# Reshaping an antibody against a Helicobacter DUF2018 protein

The surface covered by this antibody Fv was mostly helical and strongly acidic, with glutamates surrounding a hydrophobic patch. It belonged to the target, a DUF2018 family protein from Helicobacter. All structures and binding effects described here were computed, not measured.

Target sequence: MSIDEKVDDELALEMSLEEMAMEVIDMLGVALYFAGAKKPHIEKLIELYSSQMDKFYELLPEDAAYGRDEMIEIIKSLKNDYPQFFHS

Starting antibody: VH: EVQLVESGGGLVQPGGSLRLSCAASGFDLSLYFMHWVRQAPGKGLEWVAYILQVLNLTSYADSVKGRFTISADTSKNTAYLQMNSLRAEDTAVYYCARDYRRRWGGSYIDYWGQGTLVTVSS VL: DIQMTQSPSSLSASVGDRVTITCRASQSIYNRLAWYQQKPGKAPKLLIYSASSLQSGVPSRFSGSGSGTDFTLTISSLQPEDFATYYCQQTLRAPYTFGQGTKVEIK

Backbone model:
Amino acid sequence: MSIDEKVDDELALEMSLEEMAMEVIDMLGVALYFAGAKKPHIEKLIELYSSQMDKFYELLPEDAAYGRDEMIEIIKSLKNDYPQFFHS
Amino acid sequence: EVQLVESGGGLVQPGGSLRLSCAASGFDLSLYFMHWVRQAPGKGLEWVAYILQVLNLTSYADSVKGRFTISADTSKNTAYLQMNSLRAEDTAVYYCARDYRRRWGGSYIDYWGQGTLVTVSS
Amino acid sequence: DIQMTQSPSSLSASVGDRVTITCRASQSIYNRLAWYQQKPGKAPKLLIYSASSLQSGVPSRFSGSGSGTDFTLTISSLQPEDFATYYCQQTLRAPYTFGQGTKVEIK
């Protein structure tokens, strides 16, 4: 077993999918904060991110990429559509 | 103040359908694991399903997979349990419940609704 | 799936008694265990989370202990309002299974 496989197995044994999901939500909140989101609106923006992502992929192929670059573009589109939730 | 109010319970024949609603107030439902937990008359608690709307994540107990669908409408701050192909053993009080948000500390229900009774009987 | 076995299924006790309820998981759940109290006709109420942490507003006569597979809820001096049914729940991962419950009755 490689070091990478062993580390991955140990983390999966100690942390559930549901616990990982909560970390993902928190990290999206952090990303929005540093993108200029006003603190009281971060929860709303996390909610809107899902809708904005759906819009972003509406006309794209099923296998279109989803990574850091695409997440950045989705956050930029949130800023464009909801400027009232961000600092100028 | 956090509140959860279930509705939609009633009497239904085997093979029938019902949709339960859980109206949430005092928090944004889409950011929490929301659960359905049921209790047959005189019996213990049985976890049924959860939804985490913002990540489109759902899970179901084996006893209801393929028959029940959990969903949420964020504009109404309401979760739903669509129950199809109902059986006598689905007779229970159905509770809507909010998971306490925590990292690494597990999933704990800190608020429960009052429950809504579903009776499946011919 | 992780099965949770509570013991005993019921018990009779007097006010002032020390009551102990146990809960065993079919595999390690670390500290991801909750205890709930339920009175007839009411929704459950969270007592203990993370195996041993007391929920706000819960009397200090309630305590939880254990980790891994074996867990205990203790009521140090039973009060009249403590006659209820108690459930453990594993809270590590779905399906979030409950124990079958322990009914605490007046002797």

Numbering runs sequentially along each chain, without an antibody scheme. Each step applied several swaps to the best design so far, called the reference.

## Around target Glu18 and the hydrophobic patch

The first step combined heavy-chain Phe33Gln/Tyr50Ala with light-chain Tyr30Asn. The old rings had, respectively, rested on target Glu18 and Met22, hydrogen-bonded to Glu18, and touched Glu14. Relative to the reference, the swaps made a far poorer predicted binder. No reliable complex emerged, perhaps because so much aromatic surface was removed.

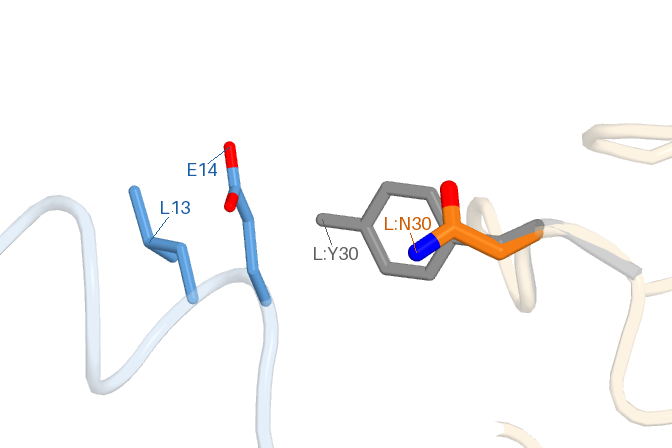
Light-chain Tyr30Asn overlaid on the reference pose near target Leu13 and Glu14, with the old side chain gray, the new orange and target residues blue. Each close-up shows one of several predicted models, with close polar atoms joined by dashes; a bond that most other predictions lack is treated as absent in the text.

Next came heavy-chain Tyr50Asp/Val54Phe with light-chain Arg93Glu. The tyrosine had bonded to target Glu18, the valine lay against Ile25 and Ile46, and the arginine grazed Ser16 and Glu18. Predicted binding was greatly diminished. The antibody's placement was uncertain, but the new carboxylates plausibly repelled target Glu18.

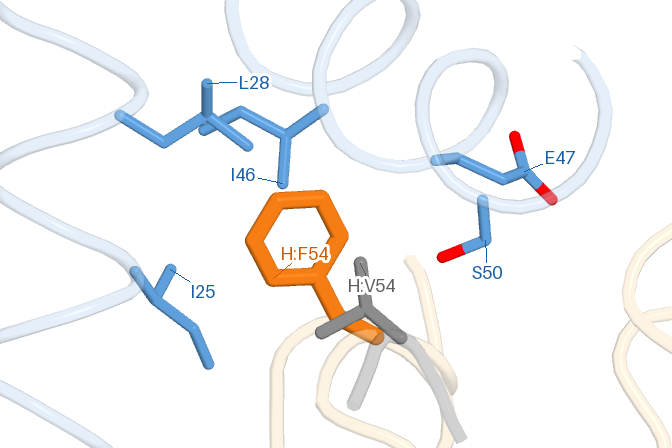
Heavy-chain Val54Phe overlaid on the reference pose near target Ile25 and Ile46.

Heavy-chain Phe33Leu/Arg102Lys/Trp104Pro replaced the ring on target Glu18 and Met22, an arginine without lasting contacts, and a tryptophan on Met15. This was a probable improvement and became the reference. The leucine still touched target Glu18, while the lysine and proline had no stable partners, so the contacts did not explain the gain.

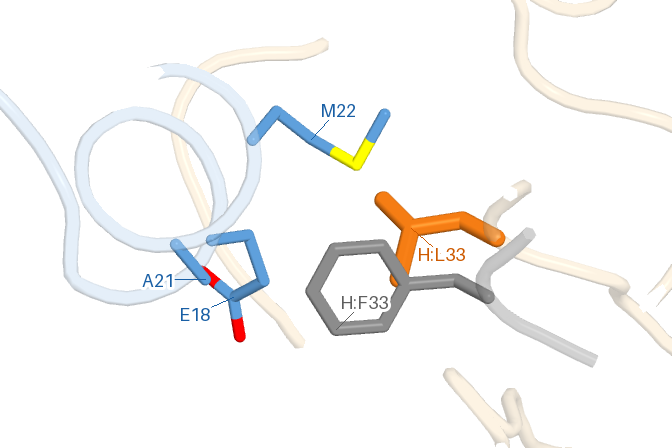
Heavy-chain Phe33Leu beside target Glu18, Ala21 and Met22.

Heavy-chain Leu33Asn/Val54His changed residues lying against target Glu18 and Ile25, respectively. With these swaps, computed affinity fell sharply. No dependable structure resulted; polar groups may have suited these packing sites poorly.

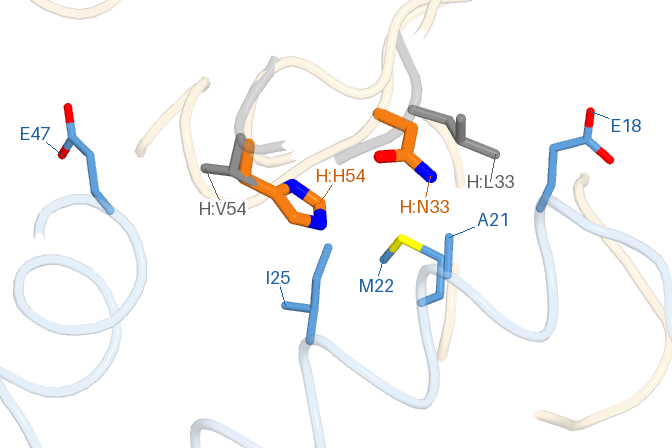
Heavy-chain Leu33Asn/Val54His overlaid on the reference pose near target Glu18 and Ile25.

In heavy-chain Leu33Ile/Leu52Met/Arg101Thr, the outgoing leucines had covered target Glu18, Met22 and Ile25, while the arginine lay on Met22 and formed salt bridges to Glu23 and Asp26. The variant was predicted to stick far worse than the reference. Its binding mode was unresolved, possibly reflecting altered packing and the shorter reach of threonine.

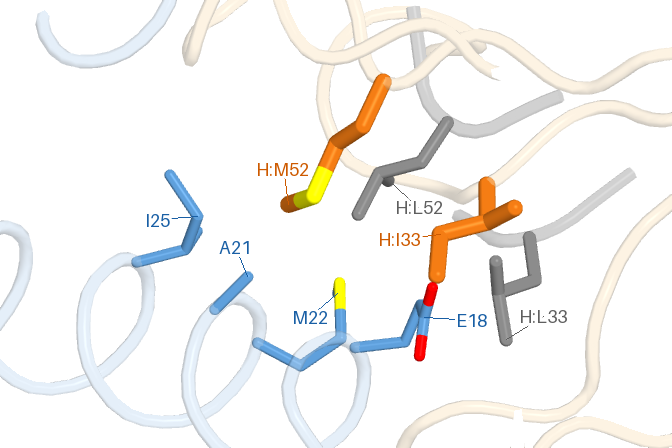
Heavy-chain Leu33Ile/Leu52Met beside target Glu18, Met22 and Ile25.

Heavy-chain Tyr32Leu/Leu52Asn/Arg101Trp replaced a tyrosine skimming target Glu43, the leucine on Met22 and Ile25, and the same bridging arginine. Calculations indicated that this strongly disfavored complex formation. They gave no trustworthy arrangement, though asparagine was a likely mismatch for the hydrophobic patch.

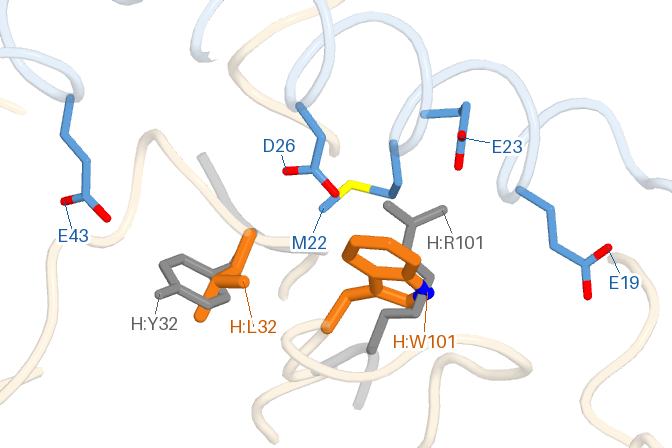
Heavy-chain Tyr32Leu/Arg101Trp overlaid on the reference pose near target Met22, Glu23 and Glu43.

Heavy-chain Val54Arg/Leu55Trp/Arg101Asn exchanged that arginine again, along with the valine on target Ile25 and the leucine on Ala21 and Ile25. The result was a much poorer predicted binder than the reference. It could not be placed reliably, perhaps because the bulkier side chains crowded the patch.

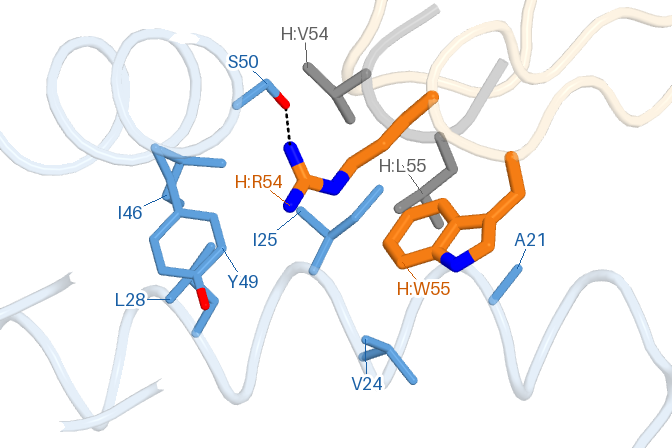
Heavy-chain Val54Arg/Leu55Trp beside target Ala21, Val24 and Ile25.

Heavy-chain Asp28Thr/Arg101Tyr/Ser107Leu replaced an aspartate near target Glu43 and Glu47, the bridging arginine, and a serine with no persistent contact. Predicted binding was enhanced, and all three swaps were carried forward.

The threonine hydrogen-bonded to target Glu43. The tyrosine lay across target Glu19, Met22 and Glu23, bonding to the last, and the leucine covered Glu18 and Glu19. Elsewhere, heavy-chain Ser30 gained a hydrogen bond to target Glu47, and heavy-chain Arg103 a salt bridge to target Asp26. Reduced charge repulsion and broader packing probably outweighed the lost bridges, although no swap was tested alone.

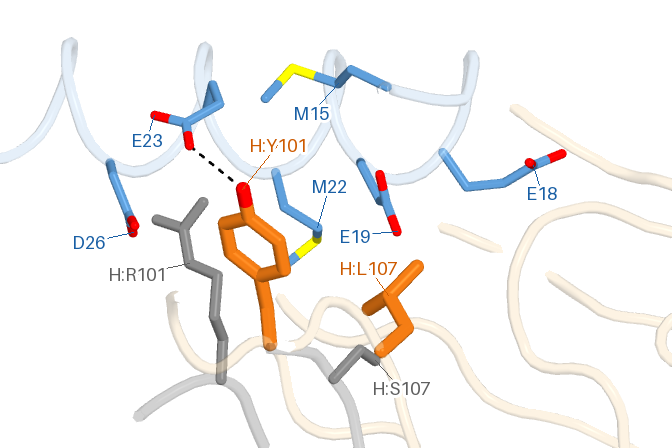
Heavy-chain Arg101Tyr/Ser107Leu beside target Glu18, Glu19, Met22 and Glu23.

Heavy-chain Leu52Ile with light-chain Arg93Gln altered the leucine on target Met22 and Ile25 and the arginine grazing Ser16 and Glu18. This was a probable wash, so the reference stayed. Both new residues made only glancing contacts, suggesting some tolerance for looser packing by a similar hydrophobic side chain.

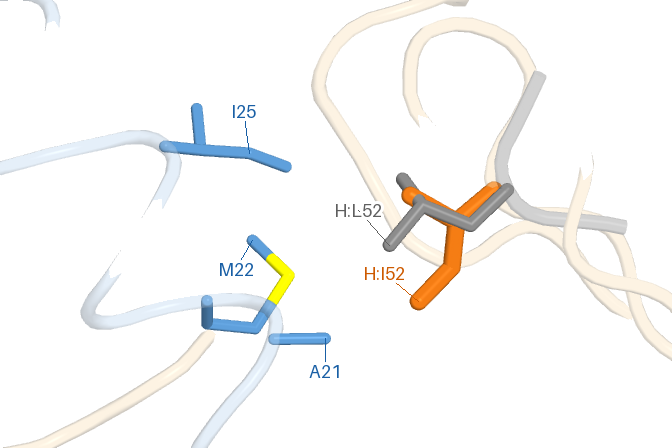
Heavy-chain Leu52Ile beside target Ala21, Met22 and Ile25.

## The helix bearing target Glu43 and Ile46

Heavy-chain Ser30His/Leu31Lys came with light-chain Ala94Ser. The original serine had bonded to target Glu47, the leucine rested on Glu43 and Ile46, and the alanine brushed Glu18. Modelled affinity fell steeply. The lysine formed a salt bridge to target Glu43 and the new serine bonded to Glu18, but the Glu47 bond disappeared. The new polar contacts may not have repaid the cost of shedding water.

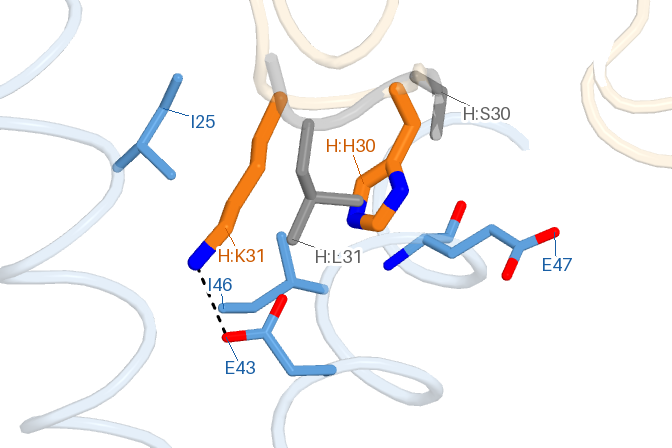
Heavy-chain Ser30His/Leu31Lys beside target Glu43, Ile46 and Glu47.

Heavy-chain Thr28Gly/Leu31Ile/Leu57Arg replaced the threonine bonded to target Glu43, the leucine on Glu43 and Ile46, and another grazing Ala21. This antibody was expected to stick worse than the reference. The isoleucine kept the same partners and the arginine paired with target Glu18, but glycine lost the hydrogen bond and may have loosened the loop.

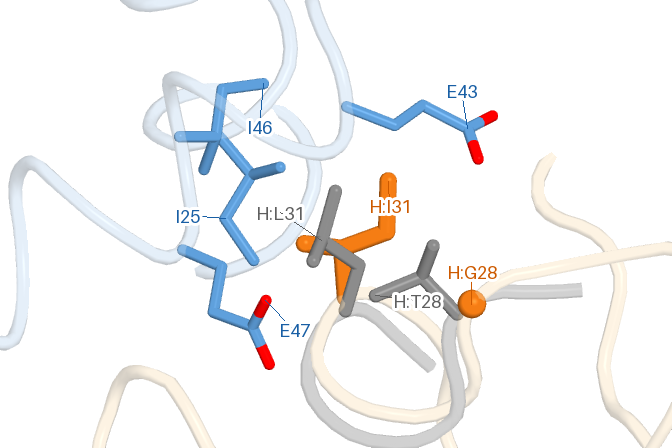
Heavy-chain Thr28Gly/Leu31Ile beside target Glu43, Ile46 and Glu47.

Heavy-chain Leu31Phe with light-chain Ala94Ile enlarged the residue on target Glu43 and Ile46 and the one brushing Glu18. Calculations indicated that this disfavored complex formation. The phenylalanine also reached target Ile25 and Glu47, yet contacts elsewhere with Ser16, Glu18 and Ser50 were lost, suggesting that the added bulk shifted the antibody.

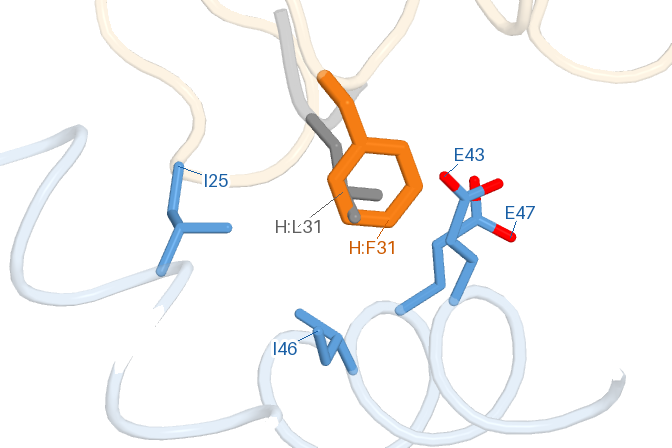
Heavy-chain Leu31Phe beside target Ile25, Glu43 and Ile46.

Heavy-chain Leu31His with light-chain Arg32Thr/Arg93Trp changed the same leucine, an arginine paired with target Glu19, and the arginine skimming Ser16 and Glu18. These swaps made a far poorer predicted binder than the reference. No convincing complex was found, and removing the salt bridge was one plausible cause.

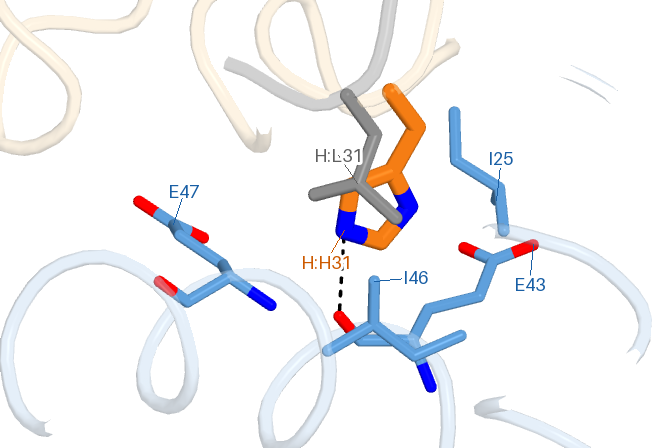
Heavy-chain Leu31His beside target Glu43 and Ile46.

## From target Ala12 to Asp26

Heavy-chain Leu31Tyr/Tyr101Arg with light-chain Tyr30Lys replaced that leucine, the tyrosine spanning target Glu19, Met22 and Glu23, and the tyrosine on Glu14. Computed binding was diminished. The restored arginine regained its salt bridges, and both other newcomers formed hydrogen bonds. However, heavy-chain Thr28, Arg103 and Leu107 lost interactions, which may have mattered more.

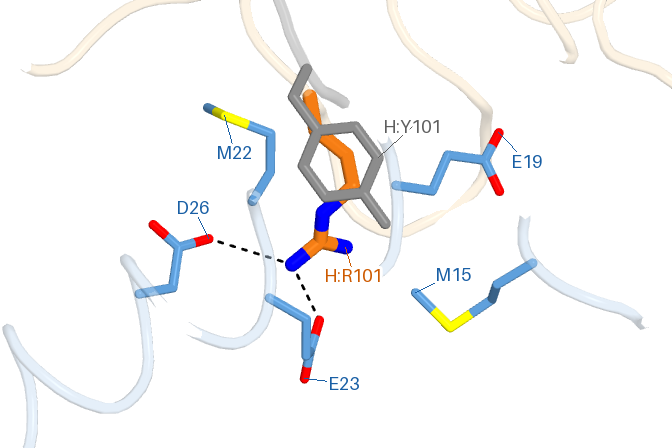
Heavy-chain Tyr101Arg beside target Met22, Glu23 and Asp26.

Heavy-chain Tyr50His/Asn56Tyr/Arg103Asn altered the tyrosine bonded to target Glu18, an asparagine grazing Asp54, and the arginine bridging Glu23 and Asp26. It was a probable impairment. The new tyrosine bonded to target Asp54 and the new asparagine to Glu23, while histidine merely rested on Glu18. These contacts apparently could not replace the lost hydrogen bond and salt bridges.

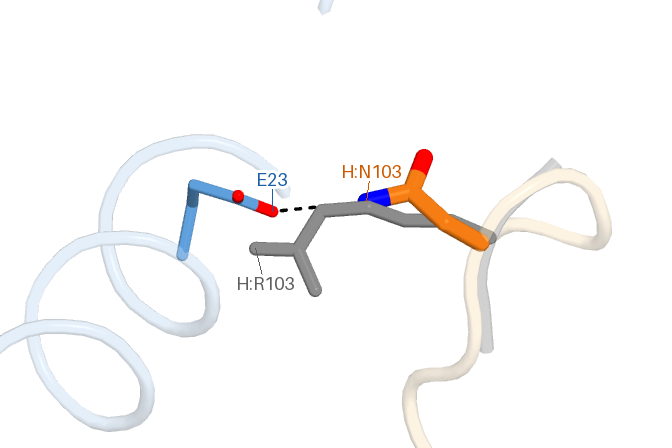
Heavy-chain Arg103Asn beside target Glu23, with the reference overlaid on the new pose.

Heavy-chain Tyr32His with light-chain Leu92Lys replaced the tyrosine skimming target Glu43 and a leucine whose backbone bonded to Ser16. Predicted affinity rose, and this became the reference. The histidine made no lasting contact. The lysine kept the backbone bond, lay against target Ala12 and hydrogen-bonded to the backbone of Ala12 and Glu14. Its long, amine-tipped side chain plausibly secured this edge, though the two swaps were not separated.

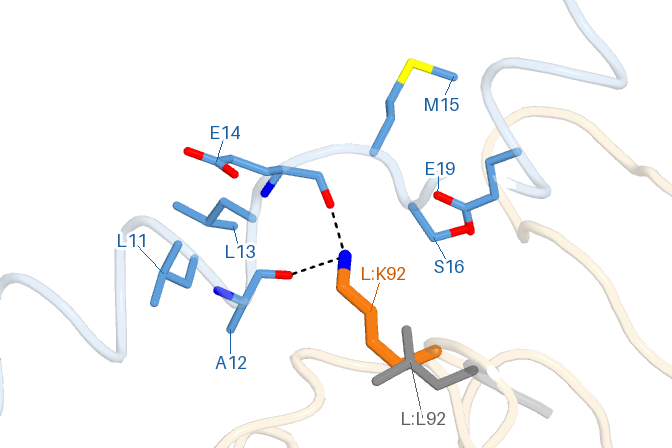
Light-chain Leu92Lys beside target Ala12, Glu14 and Ser16.

Heavy-chain Leu33Gly/Tyr50Leu with light-chain Lys92Pro exchanged the leucine on target Glu18 and Met22, the tyrosine bonded to Glu18, and that new lysine. The variant was predicted to stick much worse than the reference. Its placement was unreliable, perhaps because glycine offers little packing and neither leucine's side chain nor proline can donate a hydrogen bond.

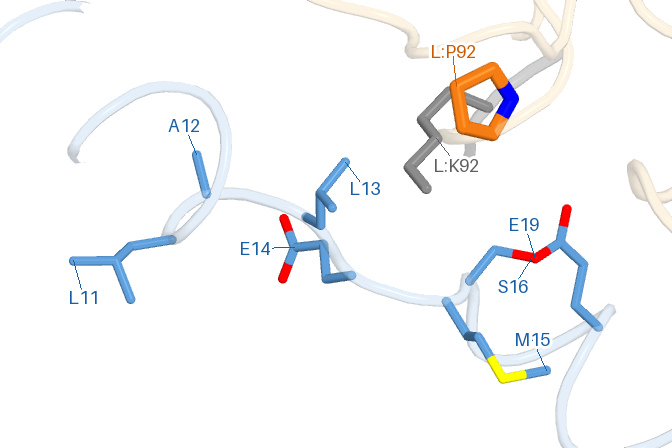
Light-chain Lys92Pro beside target Ala12, Glu14 and Ser16.

## The two flanks of the interface

Heavy-chain Leu31Asp with light-chain Tyr30Asn/Arg32Lys replaced the leucine on target Glu43, Ile46 and Glu47, the tyrosine now on Leu13, and the arginine paired with Glu19. Calculations indicated that this strongly disfavored complex formation. The lysine kept the salt bridge and the asparagine bonded to target Glu14, but the aspartate sat close to Glu43, making repulsion a likely contributor.

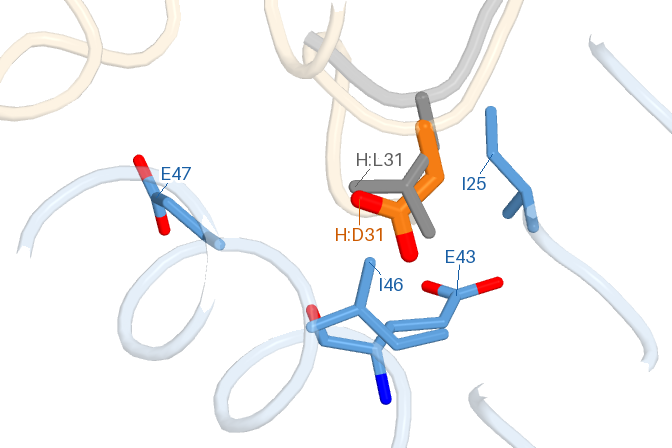
Heavy-chain Leu31Asp beside target Glu43, Ile46 and Glu47.

## The whole interface

The best design carried heavy-chain Asp28Thr/Tyr32His/Phe33Leu/Arg101Tyr/Arg102Lys/Trp104Pro/Ser107Leu and light-chain Leu92Lys. It was predicted to bind far better than the starting antibody, with a confidently modelled interface.

Final antibody: VH: EVQLVESGGGLVQPGGSLRLSCAASGFTLSLHLMHWVRQAPGKGLEWVAYILQVLNLTSYADSVKGRFTISADTSKNTAYLQMNSLRAEDTAVYYCARDYYKRPGGLYIDYWGQGTLVTVSS VL: DIQMTQSPSSLSASVGDRVTITCRASQSIYNRLAWYQQKPGKAPKLLIYSASSLQSGVPSRFSGSGSGTDFTLTISSLQPEDFATYYCQQTKRAPYTFGQGTKVEIK

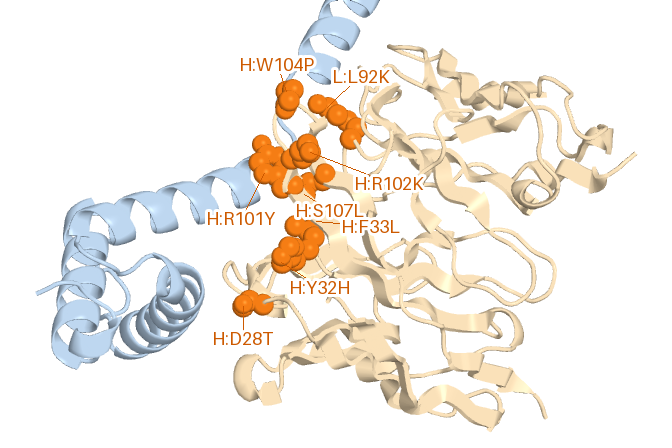
The final complex, with the target pale blue, the antibody pale orange and changed side chains as orange spheres.

Because swaps came in groups, preferences at single positions remained inferences. The predictions favored moderately sized aliphatic residues on the target's helices: heavy-chain Leu33, Leu52, Val54 and Leu55 around target Ala21, Met22 and Ile25, and heavy-chain Leu31 against target Ile46. Heavy-chain Tyr101 and Leu107 extended this packing over neighboring glutamates.

Around that core, they favored hydrogen-bond donors and well-placed positive charges. Heavy-chain Thr28, Ser30 and Tyr50 served target Glu43, Glu47 and Glu18, respectively, and heavy-chain Arg103 bridged target Glu23 and Asp26. Light-chain Arg32, Tyr96 and Lys92 met target Glu19, Glu18 and the backbone near Ala12.

The predictions disfavored combinations that put carboxylates beside target glutamates, enlarged heavy-chain Val54, or replaced heavy-chain Leu31 or Tyr50. Even on this acidic surface, designs that gained a salt bridge while giving up established packing or hydrogen bonds were predicted to bind less well.